Designing a minibinder against a ChsH2 OB-fold protein

The target, a ChsH2 C-terminal OB-fold domain-containing protein from Actinomycetota (possibly one domain of it): MEYKDETTSISGSWNLGQWHWKHETAVLMQHFLASLKDKKVLGLKCPECGLVYCPPKPYCSCLSIPEEWVEISDEGVVTTFTFSGSWSYGGMEEGAGTPRIIVGVMLDGSNTEMLSQLEDADRDHVDVGMRVKVKWADEPQGTIEDVMHSLPA

The starting minibinder, 81 residues long: SVAGMPIAIEADGPHVTVLVESDDDFSEHEIEDGADYIPQMMAVLGAKTFDITARMKNKRNQRRLIEVLAEELGVDESAIQ

Folding the sequences together gives this model.
Amino acid sequence: MEYKDETTSISGSWNLGQWHWKHETAVLMQHFLASLKDKKVLGLKCPECGLVYCPPKPYCSCLSIPEEWVEISDEGVVTTFTFSGSWSYGGMEEGAGTPRIIVGVMLDGSNTEMLSQLEDADRDHVDVGMRVKVKWADEPQGTIEDVMHSLPA
Amino acid sequence: SVAGMPIAIEADGPHVTVLVESDDDFSEHEIEDGADYIPQMMAVLGAKTFDITARMKNKRNQRRLIEVLAEELGVDESAIQ
């Protein structure tokens, strides 16, 4: 298949404070992010099919509305992984020449993935199904970064 | 994940390139879900800027992704190349 003249791009300068979730999502995210200050991870459960969204969503794949807040585990499994800059060290800005391990994590009790950086892990032993846990700061700030760090569990 | 379009993300220093290539059809919610990974990846990478390239066979899906991103970033769709 050819993709002639189908490329579209957006470029800009952006930081996390400039991202504006749509109104419905922003309400949910405000609650989810506030709970992180207490080191609590919330999911939003759909009453029709039982799927639990973390981070929360204002819609379900079954076309119903997730409505029930549930506390989920801060431990889970790796669902996907990659090594940031592992094939080229020249583009890395973090760590003393050590590339980062980026993982998708499905926390126990949720049915969706979140992205995270896996720390304190042997790169040769990272694989799908590996157990991980959230690395909490002493005083989480209530931002998405609070859950973007993981440790081997 | 329960649902979502595939996103390949490449980092080059402070820049992130987000690539979406797919033959599949996606609902508007699946496209919105995919876009929501961008702030997570920016947080993980500490990136300051990004480019998004969409190569999707379904032109309606491609257009919807651009509309979602323009809305989320507060830019006019005319700023999209």

The binder's third strand pairs with the target strand around Ile10. Its first helix lies against target Trp14, Trp19, Ile102 and Leu115, and its second reaches target Thr8, Ile10 and Trp19. All structures and binding changes here are computed, not measured. Below, residues belong to the binder unless marked as the target's.

1. Problem: Arginine 55 to threonine and leucine 73 to arginine would impair recognition. True? Arg55 grazes target Thr7, and Leu73 rests against target Trp14 and Trp19. Solution: True, predicted recognition suffers badly, and no reliable bound structure emerges. A charge may suit Leu73's aromatic surroundings poorly, though neither edit is isolated.

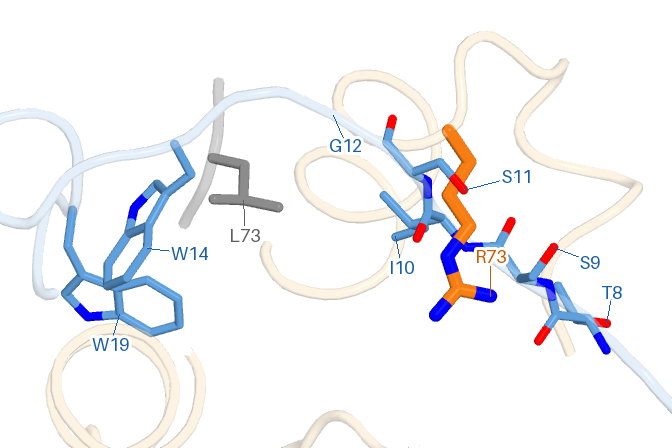
Leucine 73 to arginine, overlaid on the earlier pose near target Trp14 and Trp19, with the old side chain gray, the new orange and the target blue. These views use one predicted model apiece and draw its polar contacts as dashes; the text goes by what most predictions agree on, which may be fewer bonds.

2. Problem: Ala35 brushes target Trp19, and Ile52 pairs backbones with target Ile10. Do alanine 35 to isoleucine and isoleucine 52 to serine leave binding intact? Solution: No, predicted binding is impaired, and the binder's placement becomes uncertain. Serine favors strands less than isoleucine does, which may loosen the pairing.

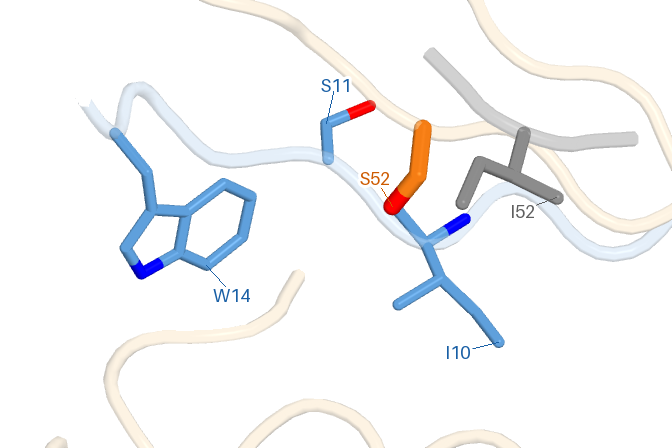
Isoleucine 52 to serine, with target Ile10, Ser11 and Trp14.

3. Problem: Phe50 leans on target Trp14, and Ile52 pairs with target Ile10. Would a variant with phenylalanine 50 to alanine and isoleucine 52 to valine bind less well? Solution: Yes, far less well in the prediction, with no convincing complex. Both edits remove hydrophobic bulk, probably leaving the strand underpacked.

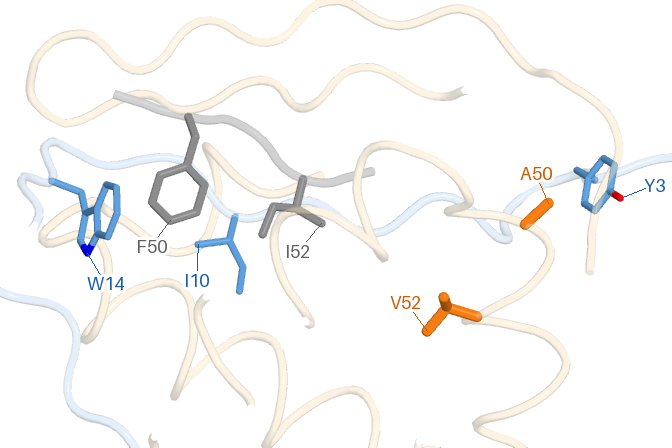
Phenylalanine 50 to alanine and isoleucine 52 to valine, overlaid on the earlier pose near target Ile10 and Trp14.

4. Problem: Isoleucine 52 to asparagine and leucine 73 to methionine replace partners of target Ile10 and of target Trp14 and Trp19, respectively. Which binds more strongly, variant or working design? Solution: The working design, by a wide predicted margin. The variant cannot be placed reliably, perhaps again because position 52 is polar.

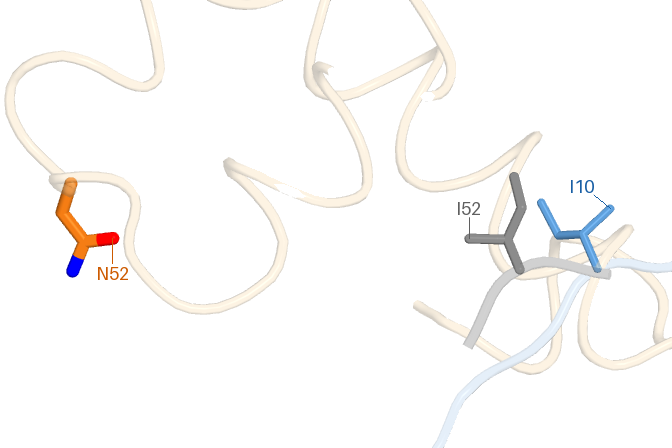
Isoleucine 52 to asparagine, overlaid on the earlier pose beside target Ile10.

5. Problem: Val44 nestles among target Ile102, Leu115 and Met148, and Ile80 touches target Ile10. If I introduce valine 44 to isoleucine and isoleucine 80 to valine, does binding go down? Solution: Yes, predicted binding drops sharply, leaving no trustworthy pose. Such conservative edits suggest a tight size requirement at one of these sites.

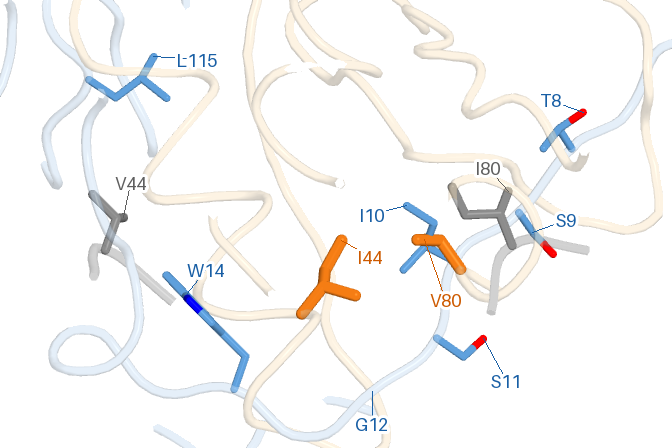
Valine 44 to isoleucine and isoleucine 80 to valine, overlaid on the earlier pose near target Ile10 and Leu115.

6. Problem: Loop residues Val2 and Val75 make no lasting target contact. Do valine 2 to proline and valine 75 to glutamate make the binder stick better? Solution: Yes, predicted binding improves greatly, and both edits enter the working design. Glu75 and Phe50 now lie against target Ile10, while Pro2 stays off the interface. Closer packing there may help, though proline could also stiffen its own loop.

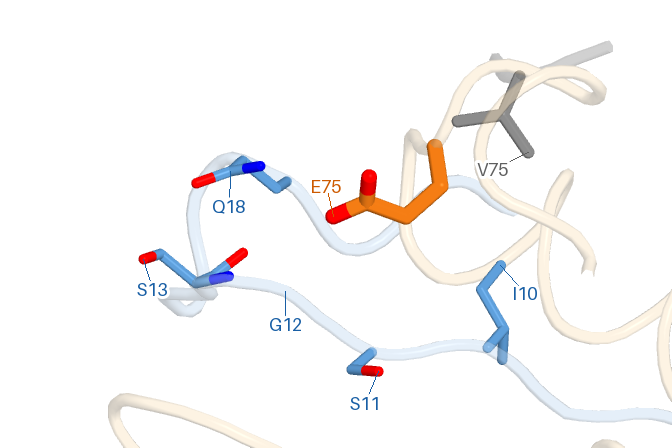
Valine 75 to glutamate, with target Ile10 and Gln18.

7. Problem: Proline 39 to alanine and isoleucine 80 to valine would impair recognition. True? Pro39 sits against target Trp19, and Ile80 now only skims target Thr8 to Ile10. Solution: Not true; predicted recognition improves, and both edits are kept. Ala39 retains the contact, Val80 settles onto target Ile10, and Glu72 and Glu75 gain hydrogen bonds to target Trp19 and Gln18, respectively. Removing proline may steady the first helix. Val80's presence here also points to Ile44 as round 5's likelier problem.

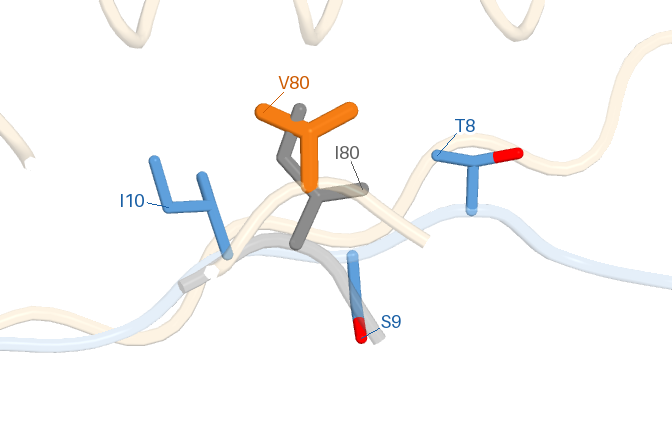
Isoleucine 80 to valine, with target Thr8, Ser9 and Ile10.

8. Problem: Asp12 has no steady target partner, while Phe50 lies along target Ile10 to Trp14. Do aspartate 12 to glutamate and phenylalanine 50 to tyrosine leave binding intact? Solution: Yes, predicted binding is essentially untouched, and neither is kept. Glu12 grazes target Tyr89, and Tyr50 preserves most of the ring's contacts, suggesting room for a hydroxyl.

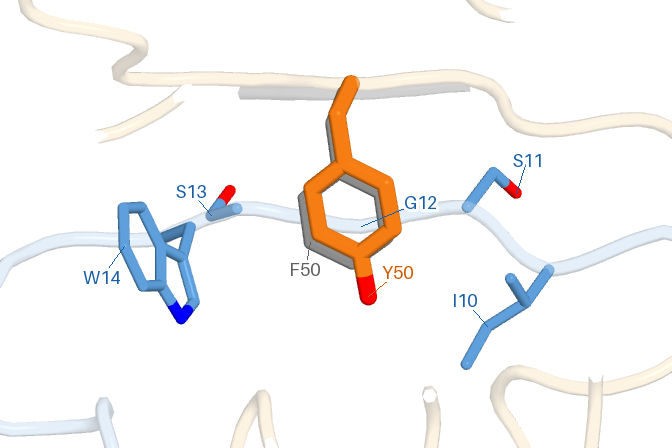
Phenylalanine 50 to tyrosine, along target Ile10 to Trp14.

9. Problem: Asp51 brushes target Ile10 and Ser11, and Glu72 hydrogen-bonds to target Trp19 and His20. Would a variant with aspartate 51 to glutamate and glutamate 72 to arginine bind less well? Solution: No, it is predicted to bind about as well, and the working design stands. Glu51 meets target Ser11, while Arg72 trades target Trp19 for Trp21 and Lys22, possibly an even exchange.

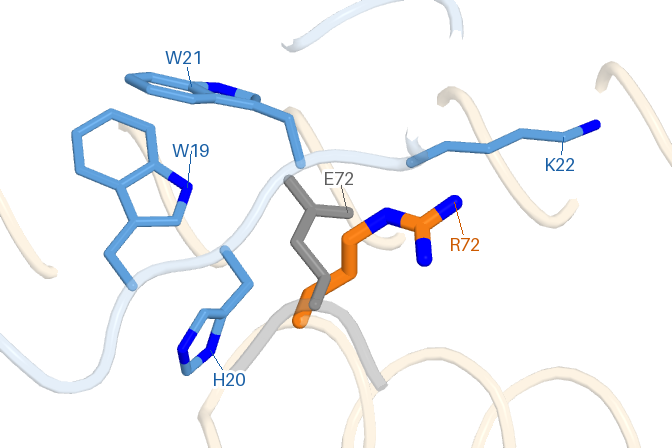
Glutamate 72 to arginine, with target Trp19 to Lys22.

10. Problem: Glutamate 10 to alanine alters a residue off the interface, and phenylalanine 50 to tryptophan enlarges the ring beside target Gly12. Which binds more strongly, variant or working design? Solution: The working design is predicted to be far stronger. Ala10 makes no contact and Trp50 keeps the old partners, but Ile52 loses its packing against target Ile10. The larger ring may displace its neighbors.

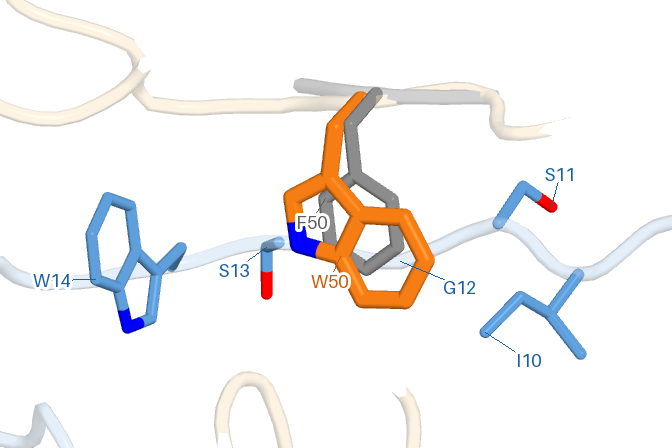
Phenylalanine 50 to tryptophan, along target Ile10 to Trp14.

11. Problem: Loop residue Ala47 grazes target Trp14, which Phe50 presses against. If I introduce alanine 47 to arginine and phenylalanine 50 to asparagine, does binding go down? Solution: Yes, computed binding falls steeply, with no dependable pose. Polar side chains probably cover this surface poorly.

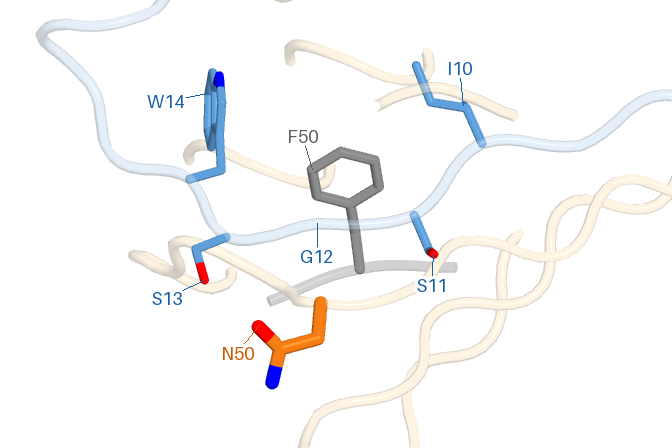
Phenylalanine 50 to asparagine, overlaid on the earlier pose along target Ile10 to Trp14.

12. Problem: On the second helix, Glu71 skims target His20 and Leu73 rests on target Trp14. Do glutamate 71 to serine and leucine 73 to glutamate make the binder stick better? Solution: No, predicted binding is much worse. Ser71 hydrogen-bonds to target Lys22, but Glu73 loses hold of the target. As in round 1, a charge at 73 seems a poor substitute for leucine.

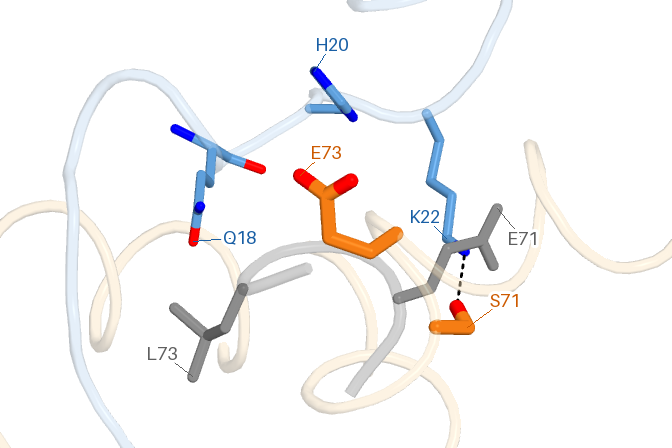
Leucine 73 to glutamate and glutamate 71 to serine near target Gln18, His20 and Lys22, with the old binder overlaid on the new pose.

13. Problem: Alanine 11 to isoleucine and isoleucine 52 to valine would impair recognition. True? Ala11 brushes target Ser84 and Arg100, and Ile52 pairs and packs with target Ile10. Solution: Not true; predicted recognition stays steady, and neither is kept. Ile11 reaches target Ser84 and Ser86. Val52, still branched and hydrophobic, preserves the old contacts, so round 3's loss probably came mainly from removing Phe50.

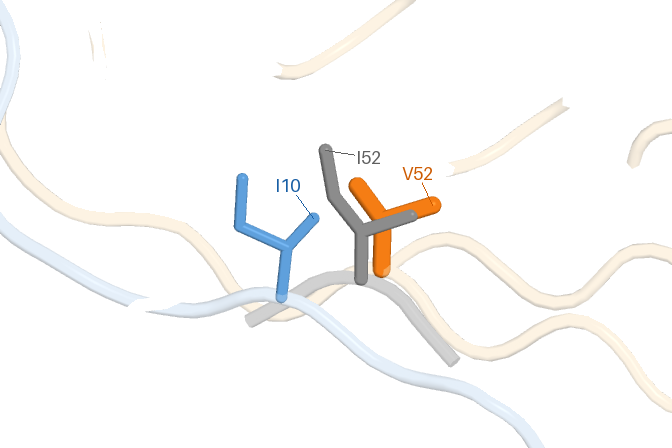
Isoleucine 52 to valine, beside target Ile10.

14. Problem: Val44 fits against target Ile102 and Leu115 to Gln117, while Glu72 engages target Trp19 and His20. Do valine 44 to serine and glutamate 72 to aspartate leave binding intact? Solution: No, modelled binding is severely impaired. Ser44 retains only target Ile102, and Asp72 only the backbone bond to target His20. Round 9 tolerated losing position 72's contact with target Trp19, so an underfilled pocket at 44 seems the likelier cause.

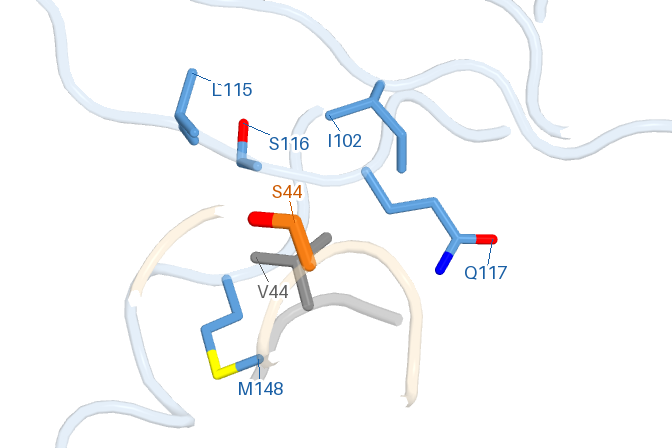
Valine 44 to serine, with target Ile102, Leu115 and Gln117.

15. Problem: Ala39 touches target Trp19, and Ile66 covers target Thr8 to Ile10. Would a variant with alanine 39 to glycine and isoleucine 66 to threonine bind less well? Solution: Yes, it is expected to bind less well. Gly39 hardly reaches the target, and Thr66 contacts only target Thr8, adding a hydrogen bond. Both edits shed packing and may weaken their helices.

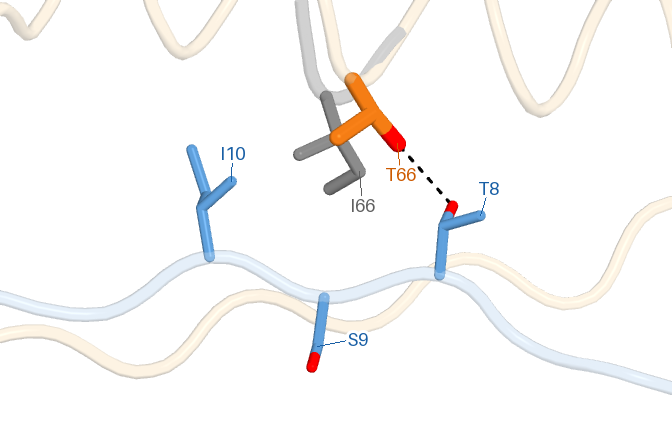
Isoleucine 66 to threonine, with target Thr8, Ser9 and Ile10.

16. Problem: Alanine 39 to phenylalanine adds a ring beside target Trp19, and phenylalanine 50 to valine removes one along target Ile10 to Trp14. Which binds more strongly, variant or working design? Solution: The working design, by a large computed margin. Phe39 meets target Trp14 and Trp19, but Val50 keeps only its backbone bond to target Gly12. The new ring apparently cannot replace the lost one, and may itself crowd the site.

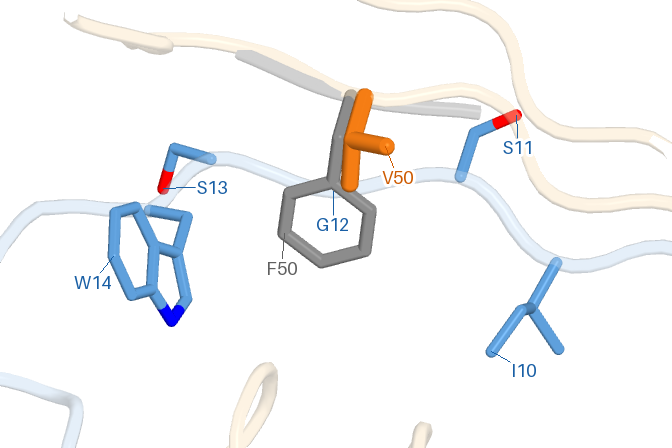
Phenylalanine 50 to valine, along target Ile10 to Trp14.

17. Problem: Lys48 and Ala54 form backbone hydrogen bonds with target Trp14 and Thr8, respectively. If I introduce lysine 48 to arginine and alanine 54 to proline, does binding go down? Solution: No, predicted binding holds steady, and neither is kept. Arg48 retains its bond, while Pro54, lacking an amide hydrogen, does not. A new salt bridge from Arg63 to target Asp5 may compensate.

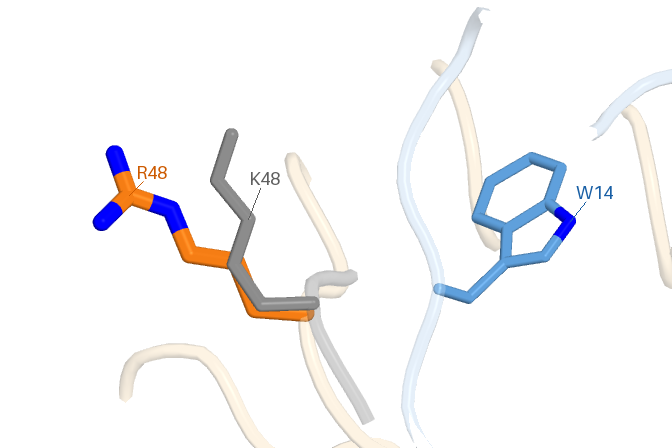
Lysine 48 to arginine, beside target Trp14.

18. Problem: Leu45 touches target Ile102 and bonds through its backbone to target Arg100, while Ala47 grazes target Trp14. Do leucine 45 to tyrosine and alanine 47 to tyrosine make the binder stick better? Solution: No, predicted binding is far worse. Tyr45 adds target Ser84 and Tyr47 gains nothing, while Gly74 loses its bond to target Gln18 and Glu75 slips off target Ile10. The extra bulk may shift the binder.

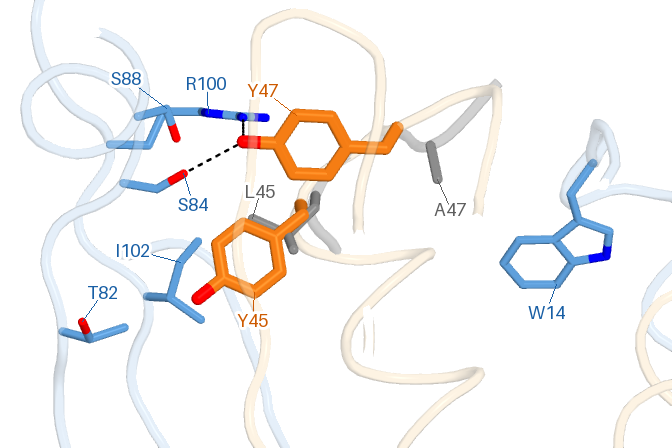
Leucine 45 to tyrosine and alanine 47 to tyrosine, with target Trp14, Ser84, Arg100 and Ile102.

The best design is round 7's, which carries Pro2, Ala39, Glu75 and Val80 and is predicted to bind far better than the start: SPAGMPIAIEADGPHVTVLVESDDDFSEHEIEDGADYIAQMMAVLGAKTFDITARMKNKRNQRRLIEVLAEELGEDESAVQ

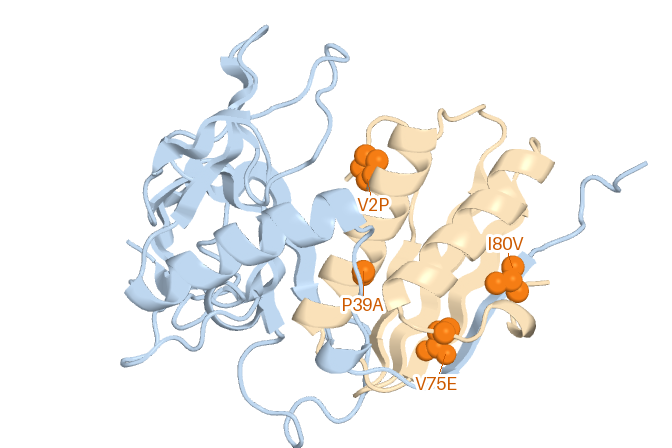
The final complex, with the target pale blue, the binder pale orange and side chains that differ from the start as orange spheres.

The predictions favor a binder that pairs with the target's strand and surrounds target Ile10 and Trp14 with well-fitted side chains. That means phenylalanine or tyrosine at 50, isoleucine or valine at 52, isoleucine at 66 and leucine at 73, with Glu75 and Val80 closing around target Ile10. On the first helix, they favor alanine at 39 against target Trp19, and Val44 and Leu45 against target Ile102. Positions 48, 51 and 54 appear more forgiving.

Because the edits came in pairs, individual blame remains an inference. Still, the predictions argue against a charge at 73, polar residues at 52 or 66, tryptophan or small residues at 50, either isoleucine or serine at 44, and tyrosines together at 45 and 47.